The target was large ribosomal subunit protein bL25 from Rhodopseudomonas palustris: MTSVLELKATARPKSGKGAARAERRAGRVPGVIYGDNQSPLPISVEEKELRLRILAGRFLTTVFDVVLDGKKHRVIPRDYHLDPVRDFPIHVDFLRLGAGATIRVSVPLHLKGLEVAPGVKRGGTFNIVTHTVELEAPAENIPQFIEADVSTLDIGVSLHLSDIALPTGVKSVSRDDVTLVTIVPPSGYNEDKAAAGAAPAAAAAPAAAAKAPAAAAKAPAAAAPAAKKK

The starting design was a 74-residue minibinder: GFFRRRRARRLLRRYRRYLRRFERELREAPYPFRGDLYFFMLEFYRKLERKLRRGRFTDRDLRILEKAVRMLER

Every structure here, and the effect of every swap, came from computational prediction rather than measurement.

The first mutant was R7Y/F40I/M41Y. In the binder's second helix, Phe40 lay against the target's Asp83 and Ile90, while Met41 and first-helix Arg7 had no steady partner. This sequence was predicted to bind more loosely than its parent, the starting design, which stayed. No reliable pose emerged to explain why.

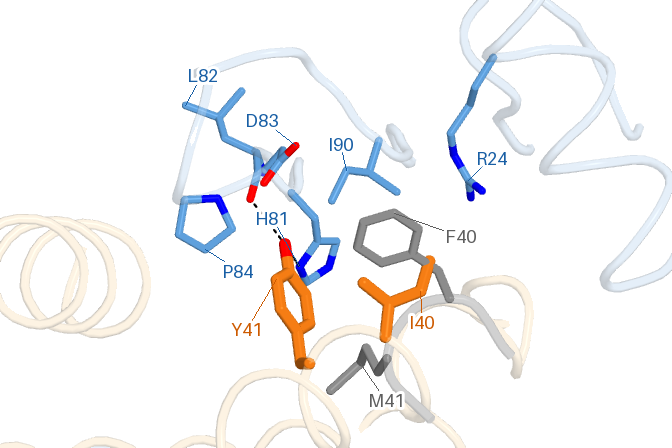
M41Y and F40I near target Arg24, His81, Leu82, Asp83, Pro84 and Ile90, with old side chains gray, new ones orange and target residues blue. Throughout, dashed lines are the polar contacts of just the one model drawn; some don't hold up in repeat predictions, and the text doesn't count them.

F33T/F40V changed Phe40 together with second-helix Phe33, which touched the target's Ser15, Pro40 and Pro42 and made a backbone hydrogen bond to His91. Relative to the parent, predicted binding was worse, and the binder could not be placed with confidence. Losing two aromatic rings may have removed too much packing surface.

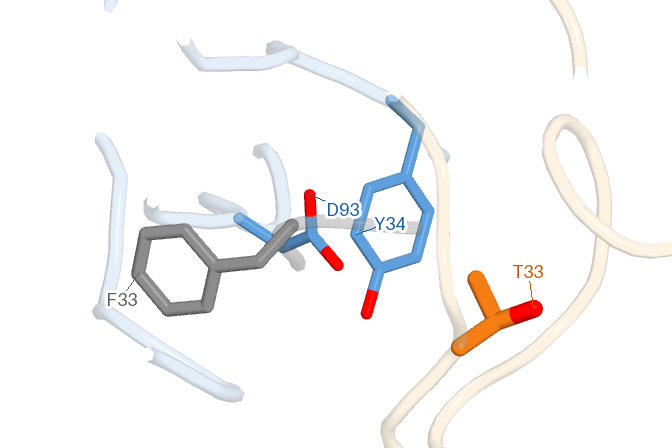
F33T with target Tyr34 and Asp93, the old binder overlaid on the new pose.

K67R altered a third-helix lysine that hydrogen-bonded to the target's Pro84 backbone and formed a salt bridge with Asp87. Its modelled binding was judged about equivalent, so the parent stayed. The pose shifted, but arginine kept both interactions, suggesting that either positive side chain could serve.

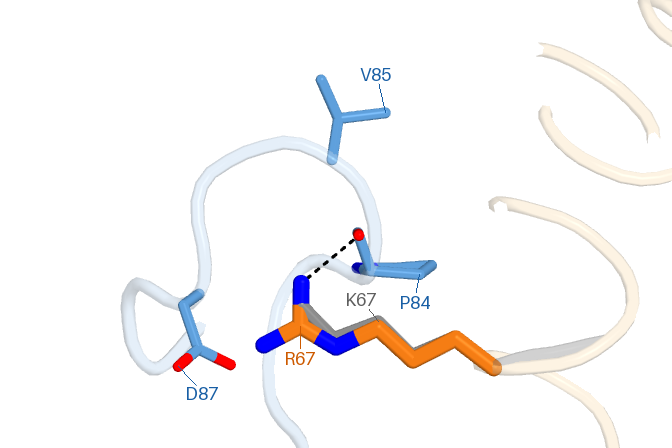
K67R beside target Pro84, Val85 and Asp87.

F33L replaced the binder ring that lay on the target's Ser15, Pro40 and Pro42. The mutant was expected to associate about as readily as the parent and was not kept. Leucine reached target Val32, Pro40 and Pro42, so this packing apparently did not require an aromatic ring.

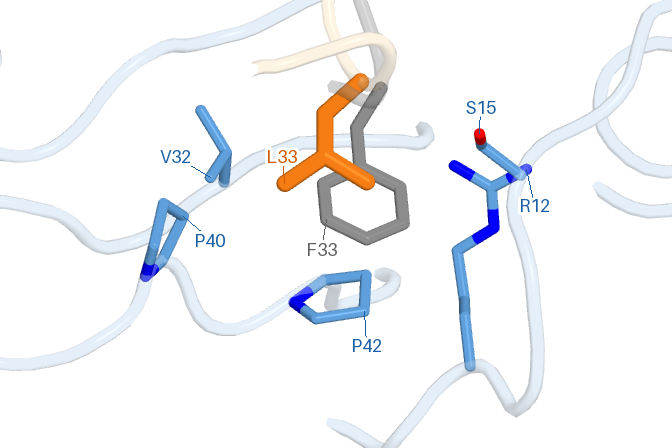
F33L among target Arg12, Ser15, Val32, Pro40 and Pro42.

K67R/M71R paired the earlier lysine swap with one at third-helix Met71, which rested on the target's Pro84. The predicted interaction was essentially undisturbed, and the parent stayed. Arg71 touched target Leu82 and took over the Asp87 salt bridge from binder position 67, perhaps merely relocating an existing attraction.

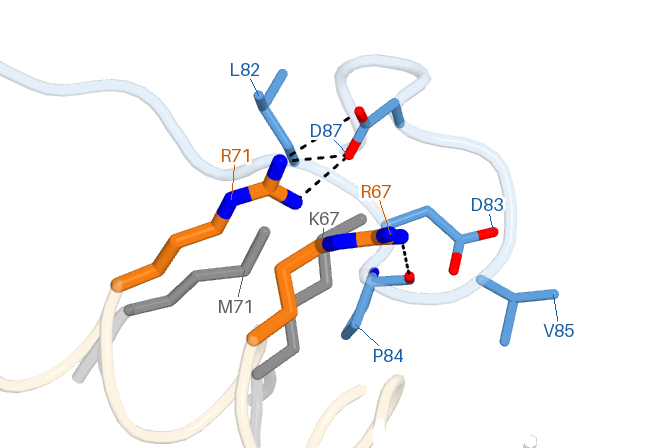
M71R and K67R with target Leu82, Asp83, Pro84, Val85 and Asp87.

D36R/F39E/K67I changed Lys67 and two second-helix residues. Asp36 had paired with the target's Arg12 and contacted Gly16 and Ala20, while Phe39 leaned on target Lys17. The sequence was predicted to bind far more loosely. It had no dependable pose, but removing two salt bridges and putting a positive charge near Arg12 were plausible causes.

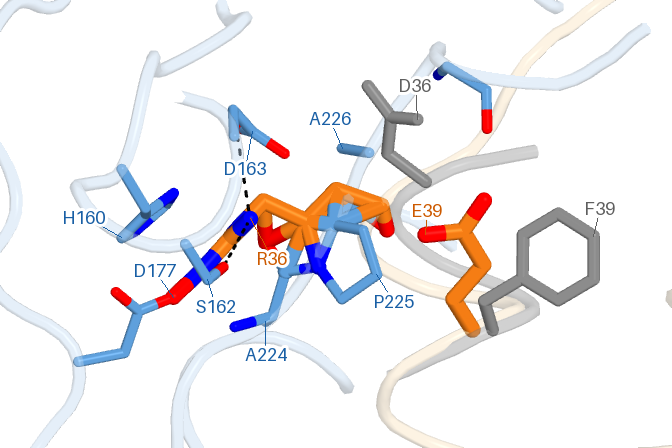
D36R and F39E, the old binder overlaid on the new pose, with target His160, Ser162, Asp163, Asp177, Ala224, Pro225, Ala226 and Lys228.

L37T shortened a second-helix leucine that sat against the target's His81, Ile90 and His91. Predicted binding was about the same, so the parent remained. Threonine retained only His81, while binder Tyr31 picked up target Pro40 and Pro42. Leucine's bulk seemed dispensable.

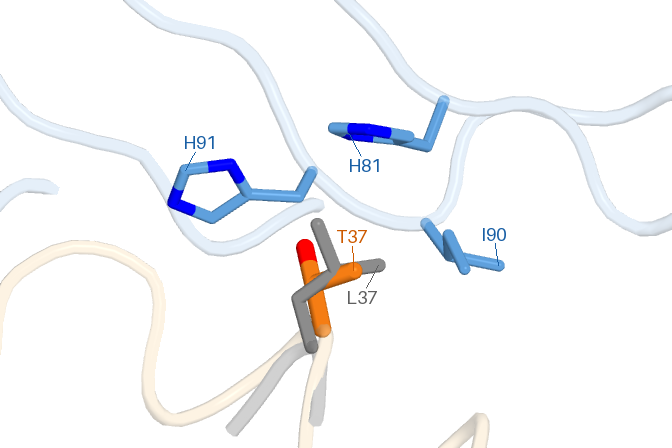
L37T facing target His81, Ile90 and His91.

F33D/L37A changed both that leucine and the phenylalanine on the target's Ser15, Pro40 and Pro42. Its computed binding was judged better, and it became the parent. Asp33 formed a salt bridge with target Arg12, replacing the one from binder Asp36, and Ala37 touched target His91. The pose shifted, bringing the binder's Tyr18 and Phe22 onto target His81. The new charge pair and smaller side chain may have allowed a better fit, though neither swap was tested alone.

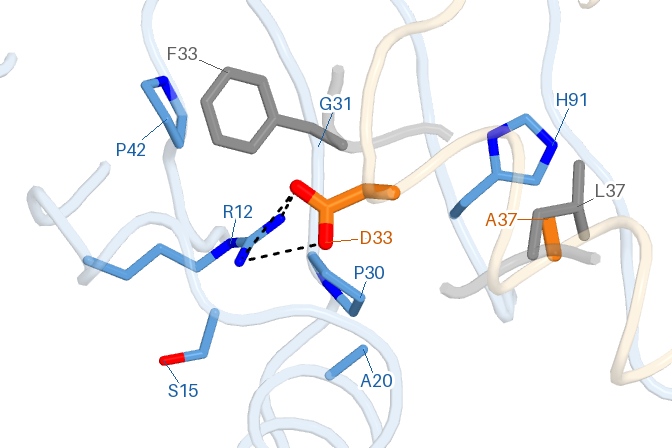
F33D and L37A with target Arg12, Ser15, Ala20, Pro30, Gly31, Pro42 and His91.

F22Q/A37M/R74S involved first-helix Phe22 on the target's His81, Ala37 on its His91, and the binder's terminal Arg74, which lay against target Tyr80 and bonded to its backbone. The mutant was expected to associate far less readily and was dropped. With its placement uncertain, lost contacts and crowding at position 37 were only possible explanations.

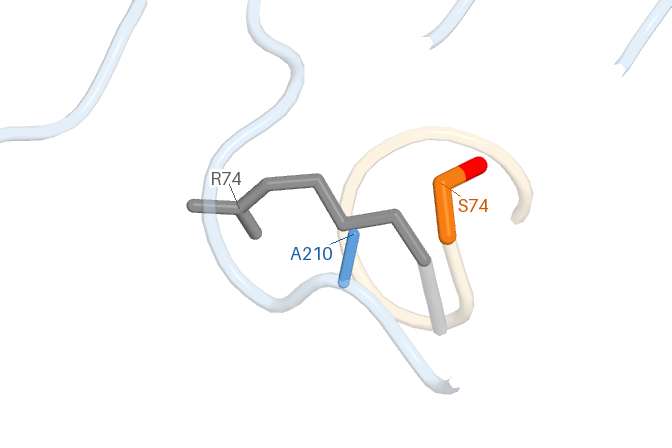
R74S with target Ala210, the old binder overlaid on the new pose.

In R7Y/F39E/M41Y, neither Arg7 nor Phe39 had a steady partner in the parent, while Met41 touched the target's His81. With these swaps the predicted interaction was reinforced, and all three were carried forward. Tyr7 made no steady contact, but Glu39 formed a salt bridge with target Lys17. Tyr41 spread across target His81, Pro84 and Ile90 and hydrogen-bonded to the Leu82 backbone. Both the complementary charge and a ring tipped with a hydroxyl plausibly helped.

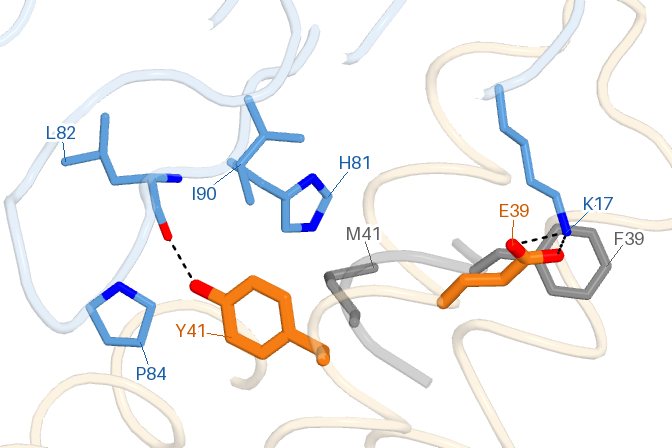
M41Y and F39E with target Lys17, His81, Leu82, Pro84 and Ile90.

A37L/Y41M restored two original residues, replacing Ala37 on the target's His81 and the tyrosine bonded to its Leu82. This sequence was predicted to bind more loosely. Leu37 regained its former contacts, but Met41 reached only His81. The leucine apparently could not make up for the tyrosine, or was itself a burden.

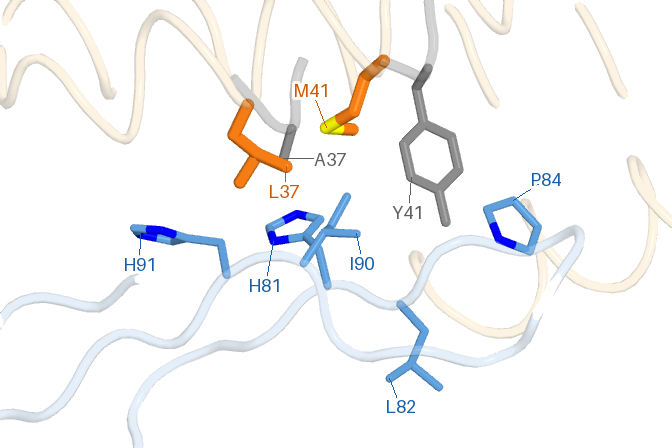
A37L and Y41M near target His81, Leu82, Pro84, Ile90 and His91.

R34T/Y41V changed the same tyrosine along with second-helix Arg34, which paired with the target's Asp79 and touched His91. Relative to the parent, modelled binding was far worse. Thr34 only grazed His91, and Val41 scarcely reached target His81. The binder's Glu25 also sat near Asp79, so repulsion may have compounded the loss of reach.

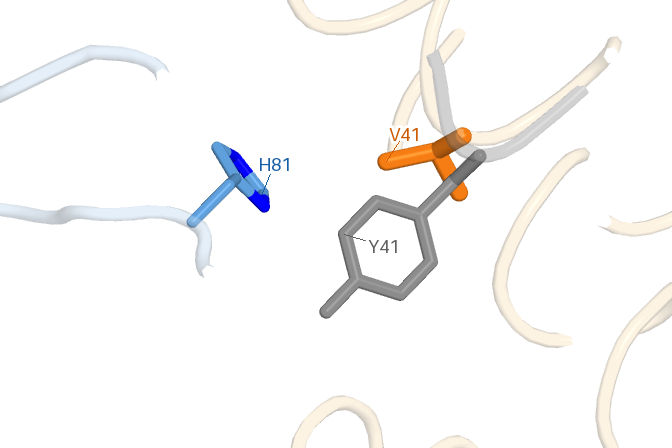
Y41V with target His81, the old binder overlaid on the new pose.

D33V/R74M replaced two charged residues: Asp33 paired with the target's Arg12, and Arg74 now paired with its Asp79 while holding Tyr80. Computed binding was judged worse. Val33 touched target Val32, and Met74 found no steady partner. The lost charge pairs were a likely cause, even though binder Asp36 picked up Arg12.

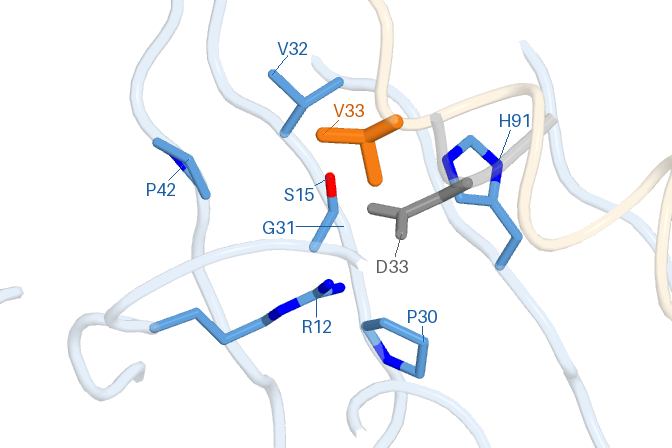
D33V among target Arg12, Ser15, Pro30, Gly31, Val32, Pro42 and His91.

F22W/I64L/M71Y altered Phe22 on the target's His81, third-helix Ile64 on its Pro84 and Val85, and Met71 along its Tyr80, His81 and Leu82. The mutant was expected to associate less readily. Trp22 kept His81, Leu64 lost Pro84, and Tyr71 lay on Leu82 and Pro84, bonding to target Asp87. That bond perhaps failed to repay the disturbed packing.

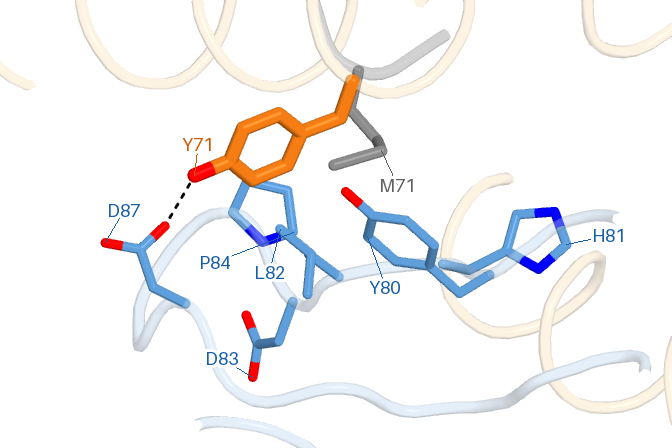
M71Y with target Tyr80, His81, Leu82, Asp83, Pro84 and Asp87.

Y31N replaced a binder loop tyrosine that rested on the target's Val32 and Tyr34. The predicted interaction was slightly reinforced, and this mutant became the parent. Asn31 hydrogen-bonded to target Asp93, and binder Asp33 gained contact with target His91. A small polar group seemed to suit this spot a little better than a ring.

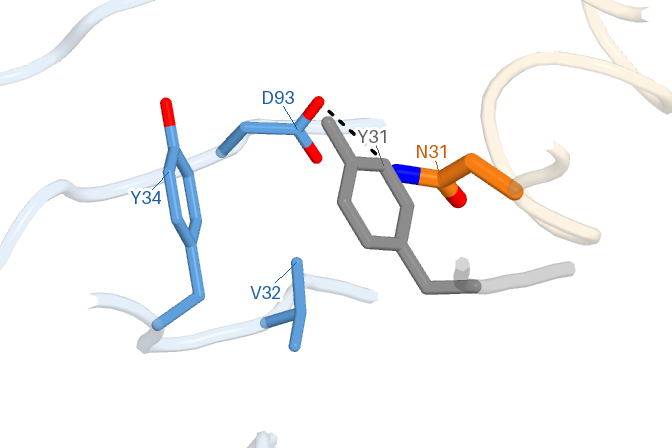
Y31N beside target Val32, Tyr34 and Asp93.

A37W enlarged the alanine that now sat against the target's His81 and Ile90. The sequence was predicted to bind far more loosely, so alanine stayed. Tryptophan touched both residues and target His91, but binder Asp33 and Arg34 lost His91, and Tyr41 lost target Pro84. The large ring probably wedged its neighbors away from their partners.

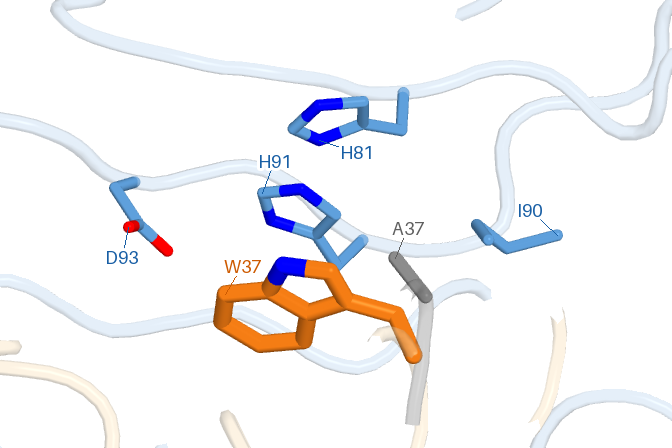
A37W with target His81, Ile90, His91 and Asp93.

D33G removed the side chain that paired with the target's Arg12 and touched His91. Relative to the parent, predicted binding was worse. Glycine made a backbone hydrogen bond to His91, but the Arg12 salt bridge disappeared, as did one between binder Asp36 and target Arg24. Those charge pairs seemed to matter in this setting.

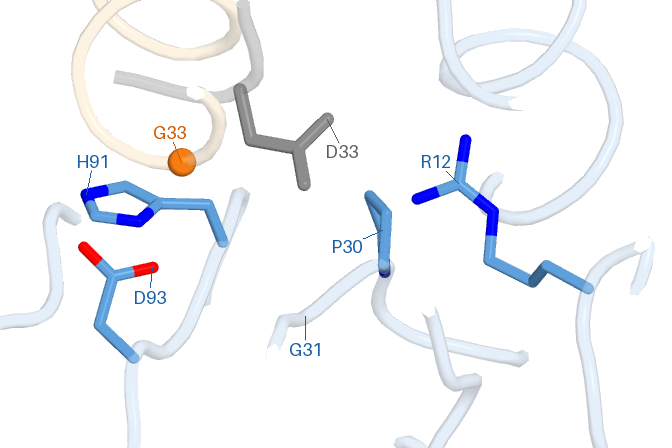
D33G near target Arg12, Pro30, Gly31, His91 and Asp93.

D33T exchanged that same partner of the target's Arg12 for a neutral, polar residue. Its modelled binding was judged worse. Threonine touched target Pro30, Gly31 and His91 and bonded to Asp93, while binder Asp36 switched from target Arg24 to Arg12. The added contacts apparently did not replace a well-placed charge.

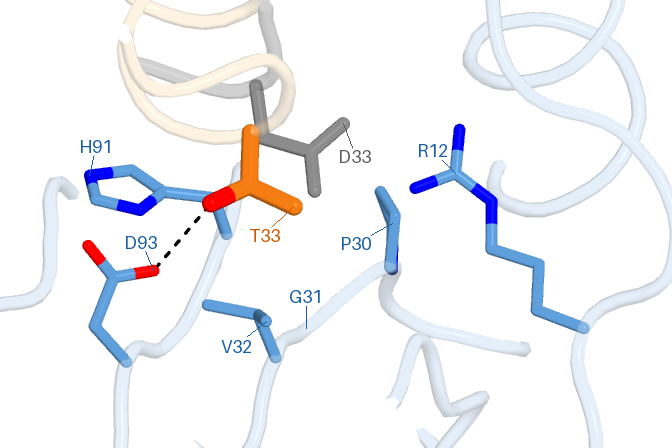
D33T among target Arg12, Pro30, Gly31, Val32, His91 and Asp93.

D33G/F40A trimmed both that aspartate and Phe40, which covered the target's Asp83, Pro84 and Ile90. The predicted interaction was about as strong as before, and the parent stayed. Gly33 only brushed target Ile90 and His91, Ala40 hardly reached Ile90, and binder Lys67 let go of Pro84. The contacts did not explain why this pair was tolerated when D33G alone was not.

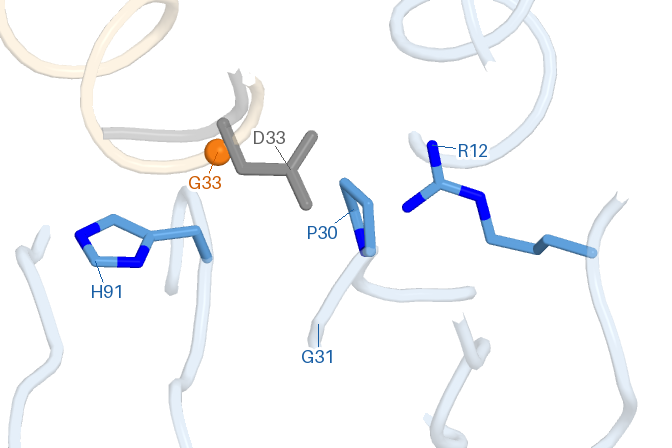
D33G with target Arg12, Pro30, Gly31 and His91.

The best design overall carried R7Y/Y31N/F33D/L37A/F39E/M41Y. It was predicted to bind far better than the start, with moderate confidence in its interface.

Its sequence was: GFFRRRYARRLLRRYRRYLRRFERELREAPNPDRGDAYEFYLEFYRKLERKLRRGRFTDRDLRILEKAVRMLER

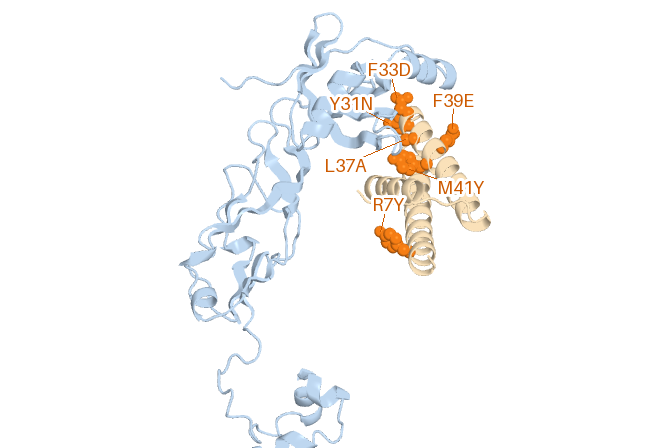
The whole final complex, with the target pale blue, the binder pale orange and side chains that differ from the start as orange spheres.

What the predictions favored was a hydrophobic binder surface over the target's stretch from Tyr80 to Val85 and nearby Ile90. The binder's Phe22, Phe40, Tyr41, Phe44, Ile64, Ala68 and Met71 supplied it, although Phe40 was dispensable in one combination. Tyrosine seemed to suit position 41 by combining packing with a bond to the target's backbone, while position 37 did best small, as alanine.

Around that surface, the predictions favored complementary charges. The binder's acidic Asp33, Asp36 and Glu39 met the target's Arg12, Arg24 and Lys17, respectively. Its Arg34 and Arg74 met target Asp79, its Lys67 met Asp87, and neutral Asn31 offered a modest gain beside target Asp93. Single swaps argued most directly against great bulk at position 37 and against neutralizing position 33. Combined swaps also cautioned, less specifically, against shortening Arg34 and Tyr41, stripping the charge from Arg74, or reversing it at Asp36.